A tyrosine at the end of a helix, just ahead of a short loop, stood out on the leucine-rich face of the target, a DUF5082 domain-containing protein from Roseburia. The binder was a 63-residue minibinder with two helices. Structures and binding effects alike were computed by a model, and none was measured.

Target: MSKTKKSSSGSKGSSTTKKSTTSTAEINQVKQQLNTVKSSLQLESSSLAPMEGTLNTLKELKTRLETAIDTLRNQKDGIEDKYTLDSGWRGDLYNASISASSALKTEYGNVCTNLGYDLDALCDEITRRENEIYNKNEYIGKLQSSWNSLCNWLEKHTN

Starting binder: MSKKKKKSKKSDTKEIVKYFKKRIKKYFKKIYKVIRKYFPGYDDLDSKLEKFEKFLDEILDKI

Backbone model:
Amino acid sequence: MSKTKKSSSGSKGSSTTKKSTTSTAEINQVKQQLNTVKSSLQLESSSLAPMEGTLNTLKELKTRLETAIDTLRNQKDGIEDKYTLDSGWRGDLYNASISASSALKTEYGNVCTNLGYDLDALCDEITRRENEIYNKNEYIGKLQSSWNSLCNWLEKHTN
Amino acid sequence: MSKKKKKSKKSDTKEIVKYFKKRIKKYFKKIYKVIRKYFPGYDDLDSKLEKFEKFLDEILDKI
């Protein structure tokens, strides 16, 4: 029912008869291919929004991780002001204060370094997902071209 | 086959966020351990860790 009129390229489309060498089997095969391409276009196009949504979630995580690392660096730079006794104290307490603030500085530095490696891994995953979206858009473009070619073939060979 | 597709980008994204939540908690605990050892009574790190864990929980709820 629906295949007869709309597959004929519009309401009043050309009344052009198909060429004598084109069989009904060939026309039906192309109509089946058209339905397959349509289904693939719908499937691939519908998956893009979820992929972009999860990519945006990872980008938000990246921004927050960068901010957290910067915050830790700033805290590290202020450790002597916050956790070190005045140098006017007795020598043993001052030396213990320096050792303690040095240990804290070292641990902040180690954490910033390790979170930096984790940030690099996150950036790599973001890039991989951007490439996947790019490839899916390229494939959708190919499906659109196939759709146009099959529609043009049907118009030439039906009605 | 929606269950099998749990390896989808959404499922993988949730695992990535859980991984970072564990990593951040681990590293803040390391810093906290040094503070408790050398500066007893100078501890505001629990409040900062709690804020960051809340942020990660919010992200996990969005996925």

At the start, the binder's first helix ran from target Thr54 and Leu58 past Val111 to Ala100. Its connecting loop met that tyrosine, target Tyr83, and its second helix lay against target Thr57, Leu61, Arg64 and Ala68. Every swap below was made in the binder, on the running best.

With aspartate 12 to tryptophan, tyrosine 38 to valine and phenylalanine 55 to alanine, the predicted hold on the target loosened. Tyr38 had rested on target Ala100, and Phe55 on target Leu61 and Arg64, while Asp12 was peripheral. The model could not place this variant reliably, so no single swap could be blamed.

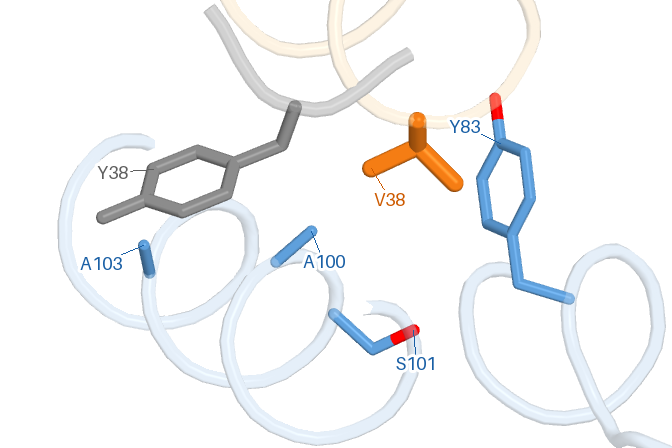
Tyrosine 38 to valine near target Tyr83, Ala100 and Ala103, with the old side chain gray, the new one orange and target residues blue. Only one of the repeated predictions is pictured each time, with dashes for its possible hydrogen bonds; the text follows the consensus of the predictions, so the two can differ.

Next came tyrosine 27 to threonine, isoleucine 35 to lysine and phenylalanine 55 to leucine; modelled binding held steady. Thr27 kept target Val111 and Asn114 but lost Leu115, and positions 35 and 55 lost steady contact. The binder shifted, and new contacts such as Ile24 on target Leu65 may have compensated.

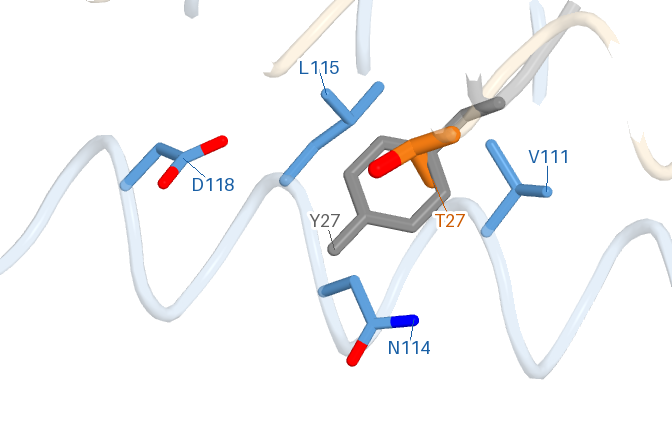
Tyrosine 27 to threonine beside target Val111, Asn114, Leu115 and Asp118.

Predicted binding after threonine 13 to valine and isoleucine 31 to leucine remained comparable. Valine, lacking a hydroxyl, gave up the hydrogen bond to target Arg129 but stayed against Thr54. Leu31 kept target Tyr108 and traded Val111 for Glu107. Both first-helix positions seemed to tolerate a similarly sized side chain.

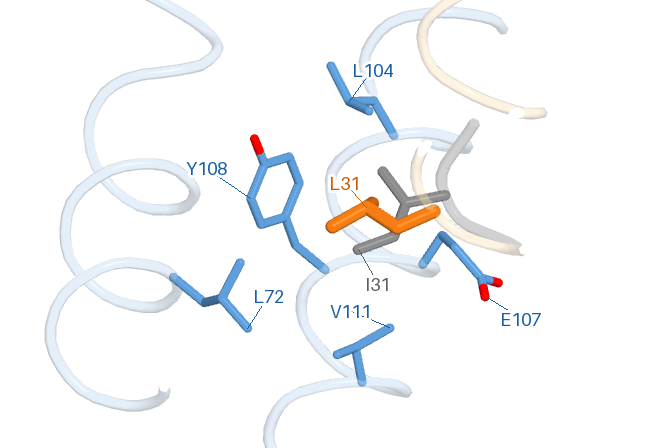
Isoleucine 31 to leucine among target Glu107, Tyr108 and Val111.

Computed binding after tyrosine 27 to aspartate, tyrosine 42 to aspartate and phenylalanine 55 to glutamate was about the same. Asp27 sat near the like charge of target Asp118, and Glu55 found no steady partner. In the loop, however, Asp42 added a hydrogen bond to target Tyr83, a possible offset as the binder shifted.

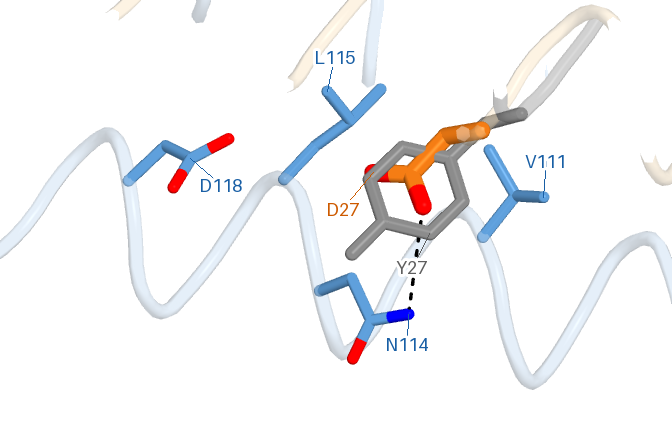
Tyrosine 27 to aspartate near target Val111 and Asp118.

Threonine 13 to valine, phenylalanine 20 to methionine and isoleucine 31 to leucine yielded a binder expected to grip about as firmly as the running best. Met20 kept target Leu61 and Asp118 but lost Leu65 and Leu122, while binder Tyr27 gained a hydrogen bond to target Asp118. The slimmer, still nonpolar side chain appeared tolerable here.

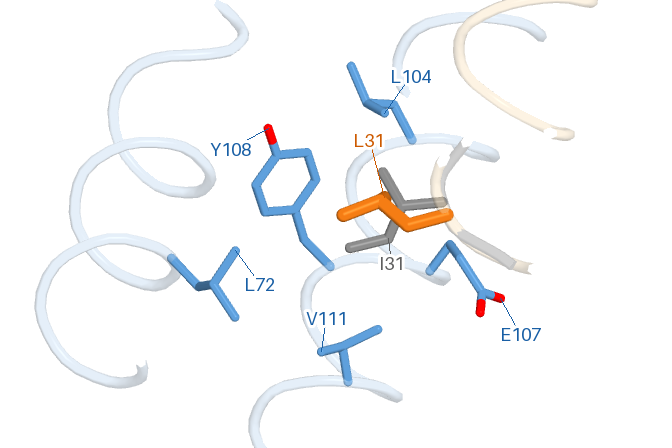
Isoleucine 31 to leucine with target Leu72, Glu107, Tyr108 and Val111.

With lysine 10 to asparagine, the predicted hold tightened greatly, and this variant became the running best. The local contacts did not explain it: lysine had only grazed target Thr54, and asparagine only grazed Thr54 and Pro50. Far along the chain, binder Asp44 gained a hydrogen bond to target Tyr83, and Leu45 settled against target Tyr83 and Leu104.

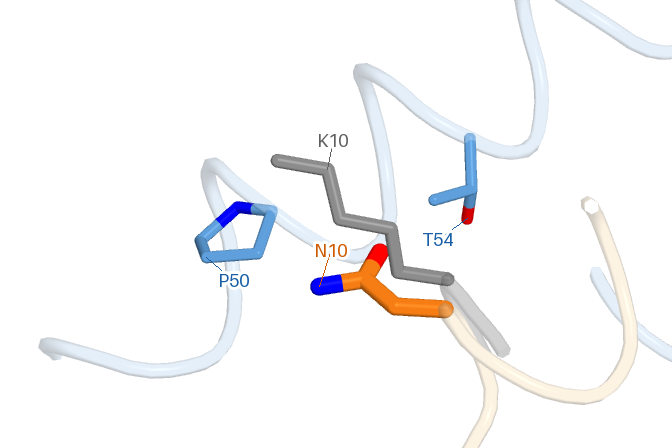
Lysine 10 to asparagine near target Pro50 and Thr54.

Threonine 13 to histidine and isoleucine 59 to glutamine followed; modelled binding rose sharply, and both were carried forward. His13 kept target Thr54 and Thr57 but lost Leu58 and Arg129, which now formed a salt bridge with binder Asp12. On the second helix, Gln59 still lay against target Arg64 and added a hydrogen bond, a natural role for an amide. This variant alone could not apportion the gain.

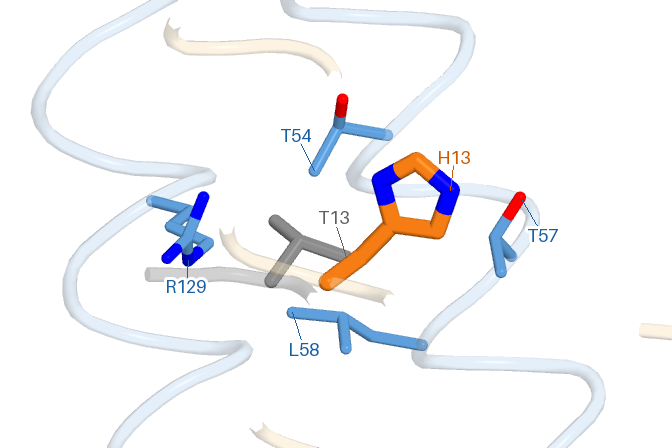
Threonine 13 to histidine beside target Thr54, Thr57, Leu58 and Arg129.

Predicted binding after phenylalanine 52 to aspartate deteriorated badly. The ring, on the second helix, had covered target Ala68, Thr71 and Leu72, whereas aspartate made only a hydrogen bond to target Gln75. In this placement, that bond probably could not repay the lost nonpolar cover.

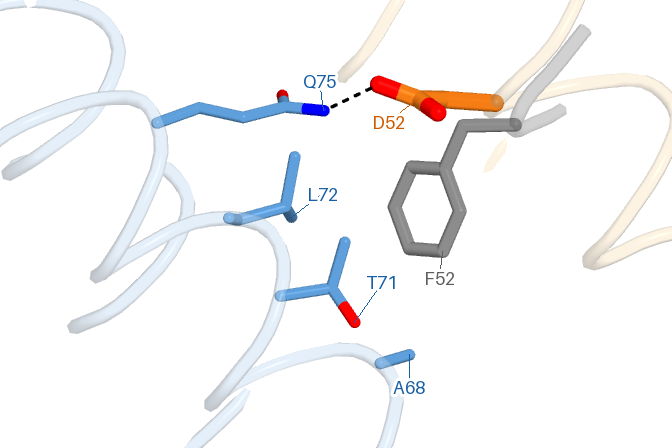
Phenylalanine 52 to aspartate near target Ala68, Thr71, Leu72 and Gln75.

Computed binding after phenylalanine 20 to methionine together with phenylalanine 52 to aspartate was far weaker. Met20 retained target Asp118 but lost Leu61, Leu65 and Leu122, and Asp52 merely brushed target Thr71 and Leu72. Both helices had given up packing, with little in return.

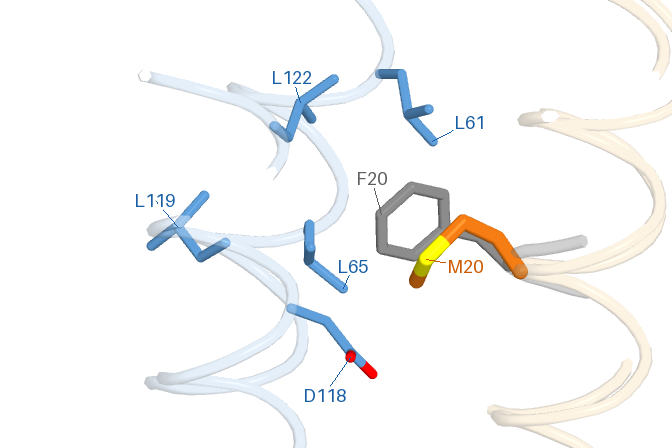
Phenylalanine 20 to methionine among target Leu61, Leu65, Asp118 and Leu122.

Valine 17 to isoleucine, phenylalanine 28 to threonine and phenylalanine 52 to asparagine yielded a binder expected to grip much less firmly. Position 17 remained marginal, but Thr28 lost target Leu72 and Asn52 hardly reached it. Replacing both rings around that leucine with small polar groups was a plausible cause.

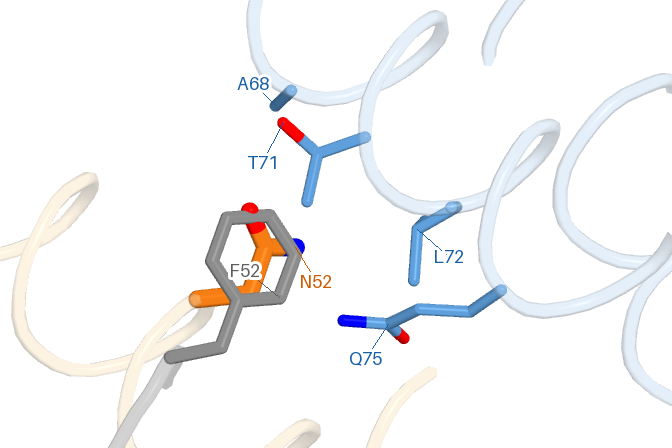
Phenylalanine 52 to asparagine near target Ala68, Thr71 and Leu72.

With glutamine 59 to isoleucine and isoleucine 63 to alanine, the predicted hold loosened greatly. The hydrogen bond to target Arg64 vanished, and the terminal alanine was too short to cover target Thr57, Glu60 and Leu61 as isoleucine had. The binder shifted, with Phe20 leaving target Leu65 and Asp118.

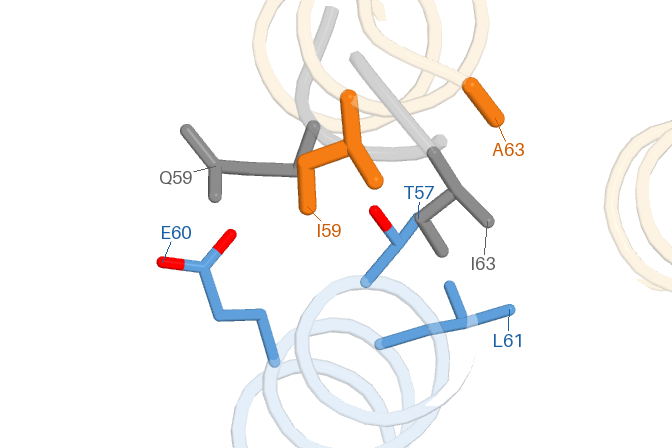
Isoleucine 63 to alanine and glutamine 59 to isoleucine near target Thr57, Glu60 and Leu61, with the old binder laid onto the new pose.

Glutamine 59 to isoleucine was then tried alone; modelled binding dropped steeply. Isoleucine still lay against target Arg64 but could hydrogen-bond only through its backbone. This suggested that the glutamine amide mattered in this placement and had contributed to the earlier gain.

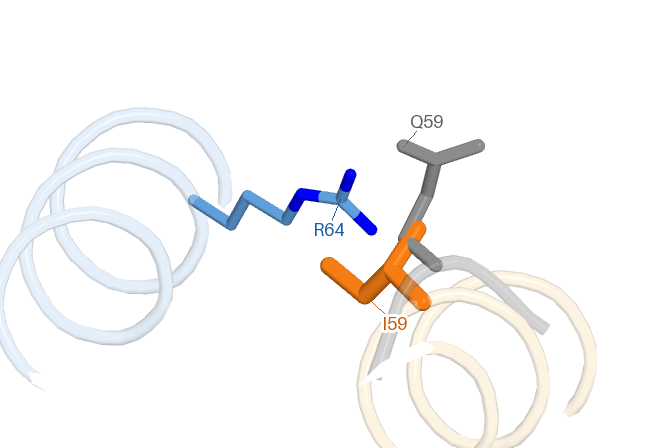
Glutamine 59 to isoleucine beside target Arg64.

Predicted binding after phenylalanine 20 to methionine, phenylalanine 52 to aspartate and glutamine 59 to isoleucine improved, and all three entered the running best. The binder shifted, giving its second helix new partners. Asp52 now hydrogen-bonded to target Gln75, Tyr83 and Tyr108, whose amide and hydroxyls suit a carboxylate. Ile59 moved to target Thr71, and Met20 lay on target Leu61 and Leu65. The swaps at 52 and 59 had each been costly alone, so the gain appeared to depend on the combination and its new placement.

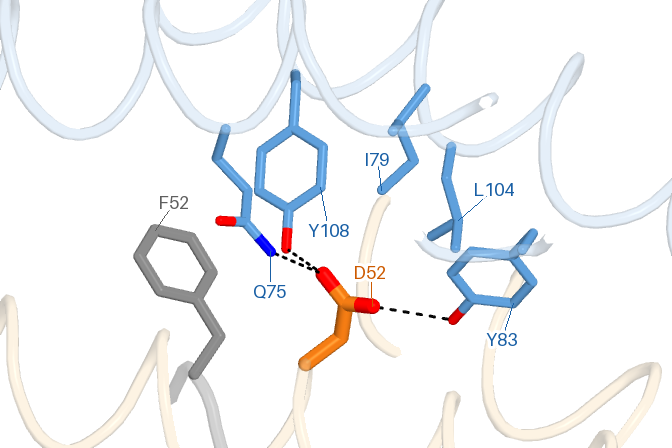
Phenylalanine 52 to aspartate among target Gln75, Tyr83 and Tyr108, with the old binder laid onto the new pose.

Computed binding after phenylalanine 55 to glutamate was far weaker. The ring had come to lie among target Thr71, Leu72, Gln75 and Tyr108. Glutamate kept Thr71 and hydrogen-bonded to Gln75 but lost the other two, and the binder shifted. Dispensable in earlier combinations, the ring apparently mattered in its new surroundings.

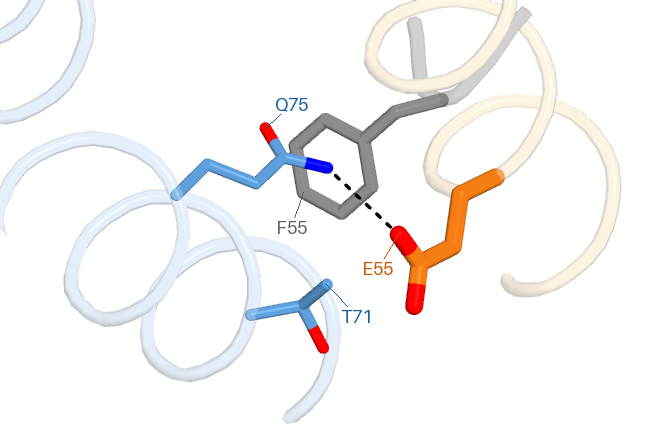
Phenylalanine 55 to glutamate near target Thr71 and Gln75, with the old binder laid onto the new pose.

Leucine 56 to glutamine yielded a binder expected to grip much less firmly. Leucine had pressed against target Tyr108, which glutamine scarcely reached, and binder Phe28 also lost target Val111. A nonpolar neighbor probably suited that aromatic ring better than an amide.

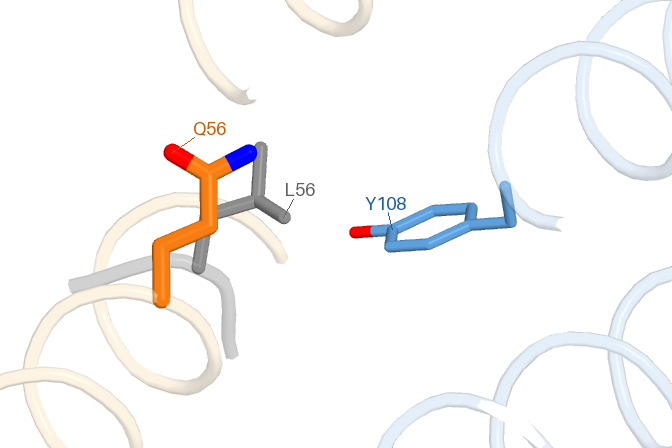
Leucine 56 to glutamine beside target Tyr108.

With phenylalanine 28 to alanine, leucine 49 to valine and leucine 56 to serine, the predicted hold loosened greatly. Phe28 had bridged target Leu72 and Val111, Leu49 had met target Tyr83, and Leu56 had met target Tyr108. Shrinking all three may have hollowed out the interface, though no trustworthy placement emerged to confirm it.

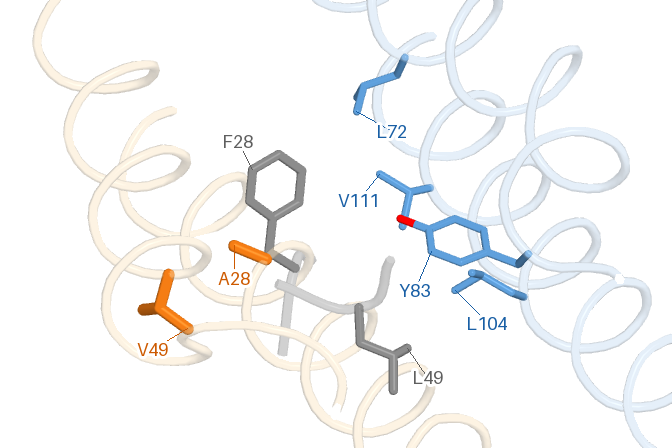
Phenylalanine 28 to alanine and leucine 49 to valine among target Leu72, Tyr83 and Val111.

Next were lysine 48 to serine and phenylalanine 55 to leucine; modelled binding dropped steeply. Lys48 had lain along target Lys82 and Tyr83, hydrogen-bonding to both, and serine kept none of this. Leu55 reached target Ala68 and Thr71 but lost Leu72, Gln75 and Tyr108 as the binder shifted. Either loss could have been responsible.

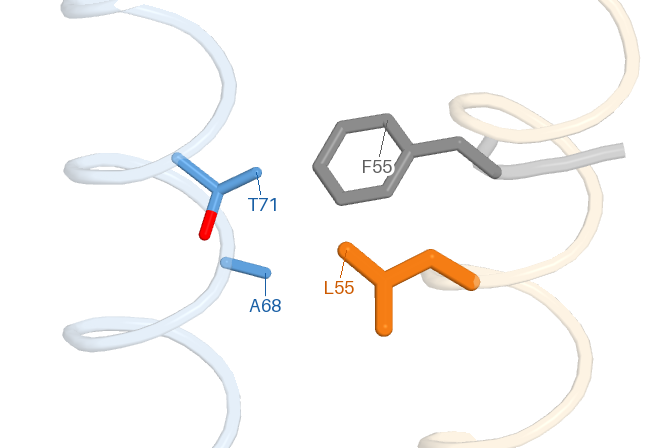
Phenylalanine 55 to leucine near target Ala68 and Thr71, with the old binder laid onto the new pose.

Predicted binding after phenylalanine 28 to isoleucine, lysine 30 to leucine and tyrosine 38 to histidine deteriorated badly. These first-helix positions had met target Leu72 and Val111, Glu107, and the small residues Ala96, Ser99 and Ala100, respectively. The variant's placement was too uncertain for contacts to explain the decline.

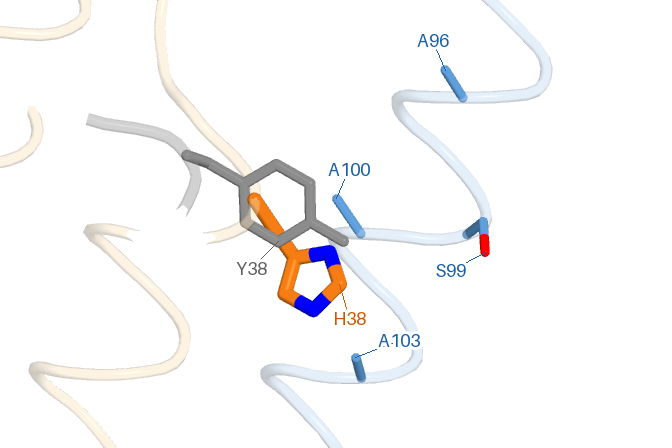
Tyrosine 38 to histidine near target Ala96, Ser99 and Ala100.

Computed binding after tyrosine 42 to phenylalanine was far weaker. The loop ring stayed on target Leu93 and Ala96 but lost Asp92, and binder Asp52 no longer rested against target Tyr108. The hydroxyl may have helped seat the loop in this placement, although it had shown no hydrogen bond to the target, so the contacts explained the large effect only partly.

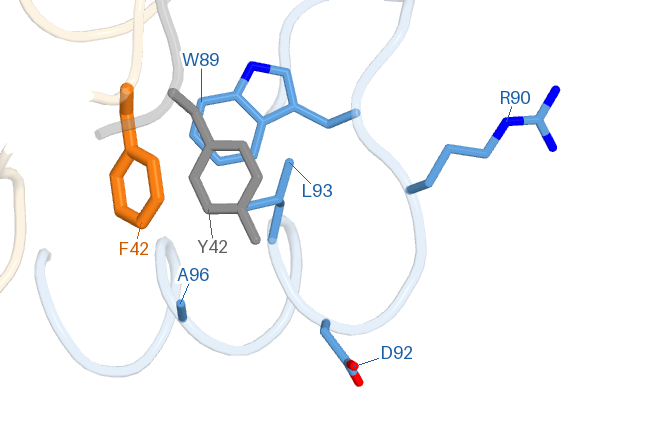
Tyrosine 42 to phenylalanine beside target Asp92, Leu93 and Ala96.

The best design overall carried lysine 10 to asparagine, threonine 13 to histidine, phenylalanine 20 to methionine and phenylalanine 52 to aspartate, with position 59 back at isoleucine. It was predicted to bind far better than the start, through a confidently modelled interface.

Final binder: MSKKKKKSKNSDHKEIVKYMKKRIKKYFKKIYKVIRKYFPGYDDLDSKLEKDEKFLDEILDKI

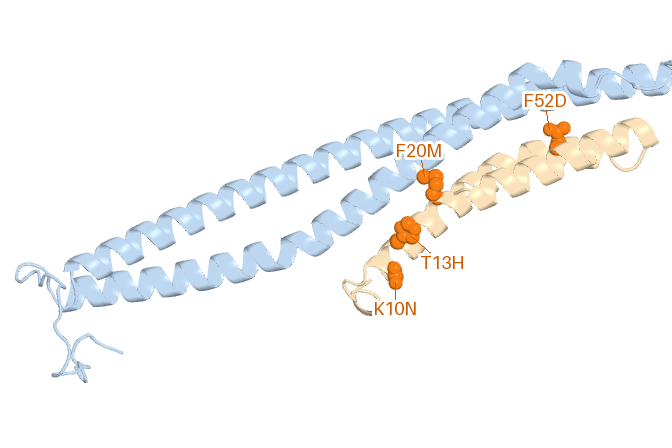
The final complex, with the target pale blue, the binder pale orange and side chains that differ from the start as orange spheres.

The predictions favored a long nonpolar first-helix face with polar contacts along its edge. Binder Ile16, Met20, Ile24, Phe28, Ile31 and Val34 covered the target from Leu58 to Leu104, while Arg23 and Tyr27 engaged target Asp118 and His13 hydrogen-bonded to target Thr57. Asparagine was preferred to lysine at binder position 10, for unclear reasons.

Around target Tyr83 and Tyr108, the predictions favored an aromatic ring at binder position 55, nonpolar leucine at 56 and tyrosine at 42, with Lys48 and Leu49 lying against target Tyr83. Positions 52 and 59 had to be chosen together: phenylalanine and glutamine when facing target Leu72 and Arg64, or aspartate and isoleucine, alongside Met20, when the carboxylate could reach target Gln75 and both tyrosines. The changes to avoid were mixing those two arrangements and, in the final one, putting polar groups at 55 or 56, removing the hydroxyl at 42, or shrinking several interface side chains at once.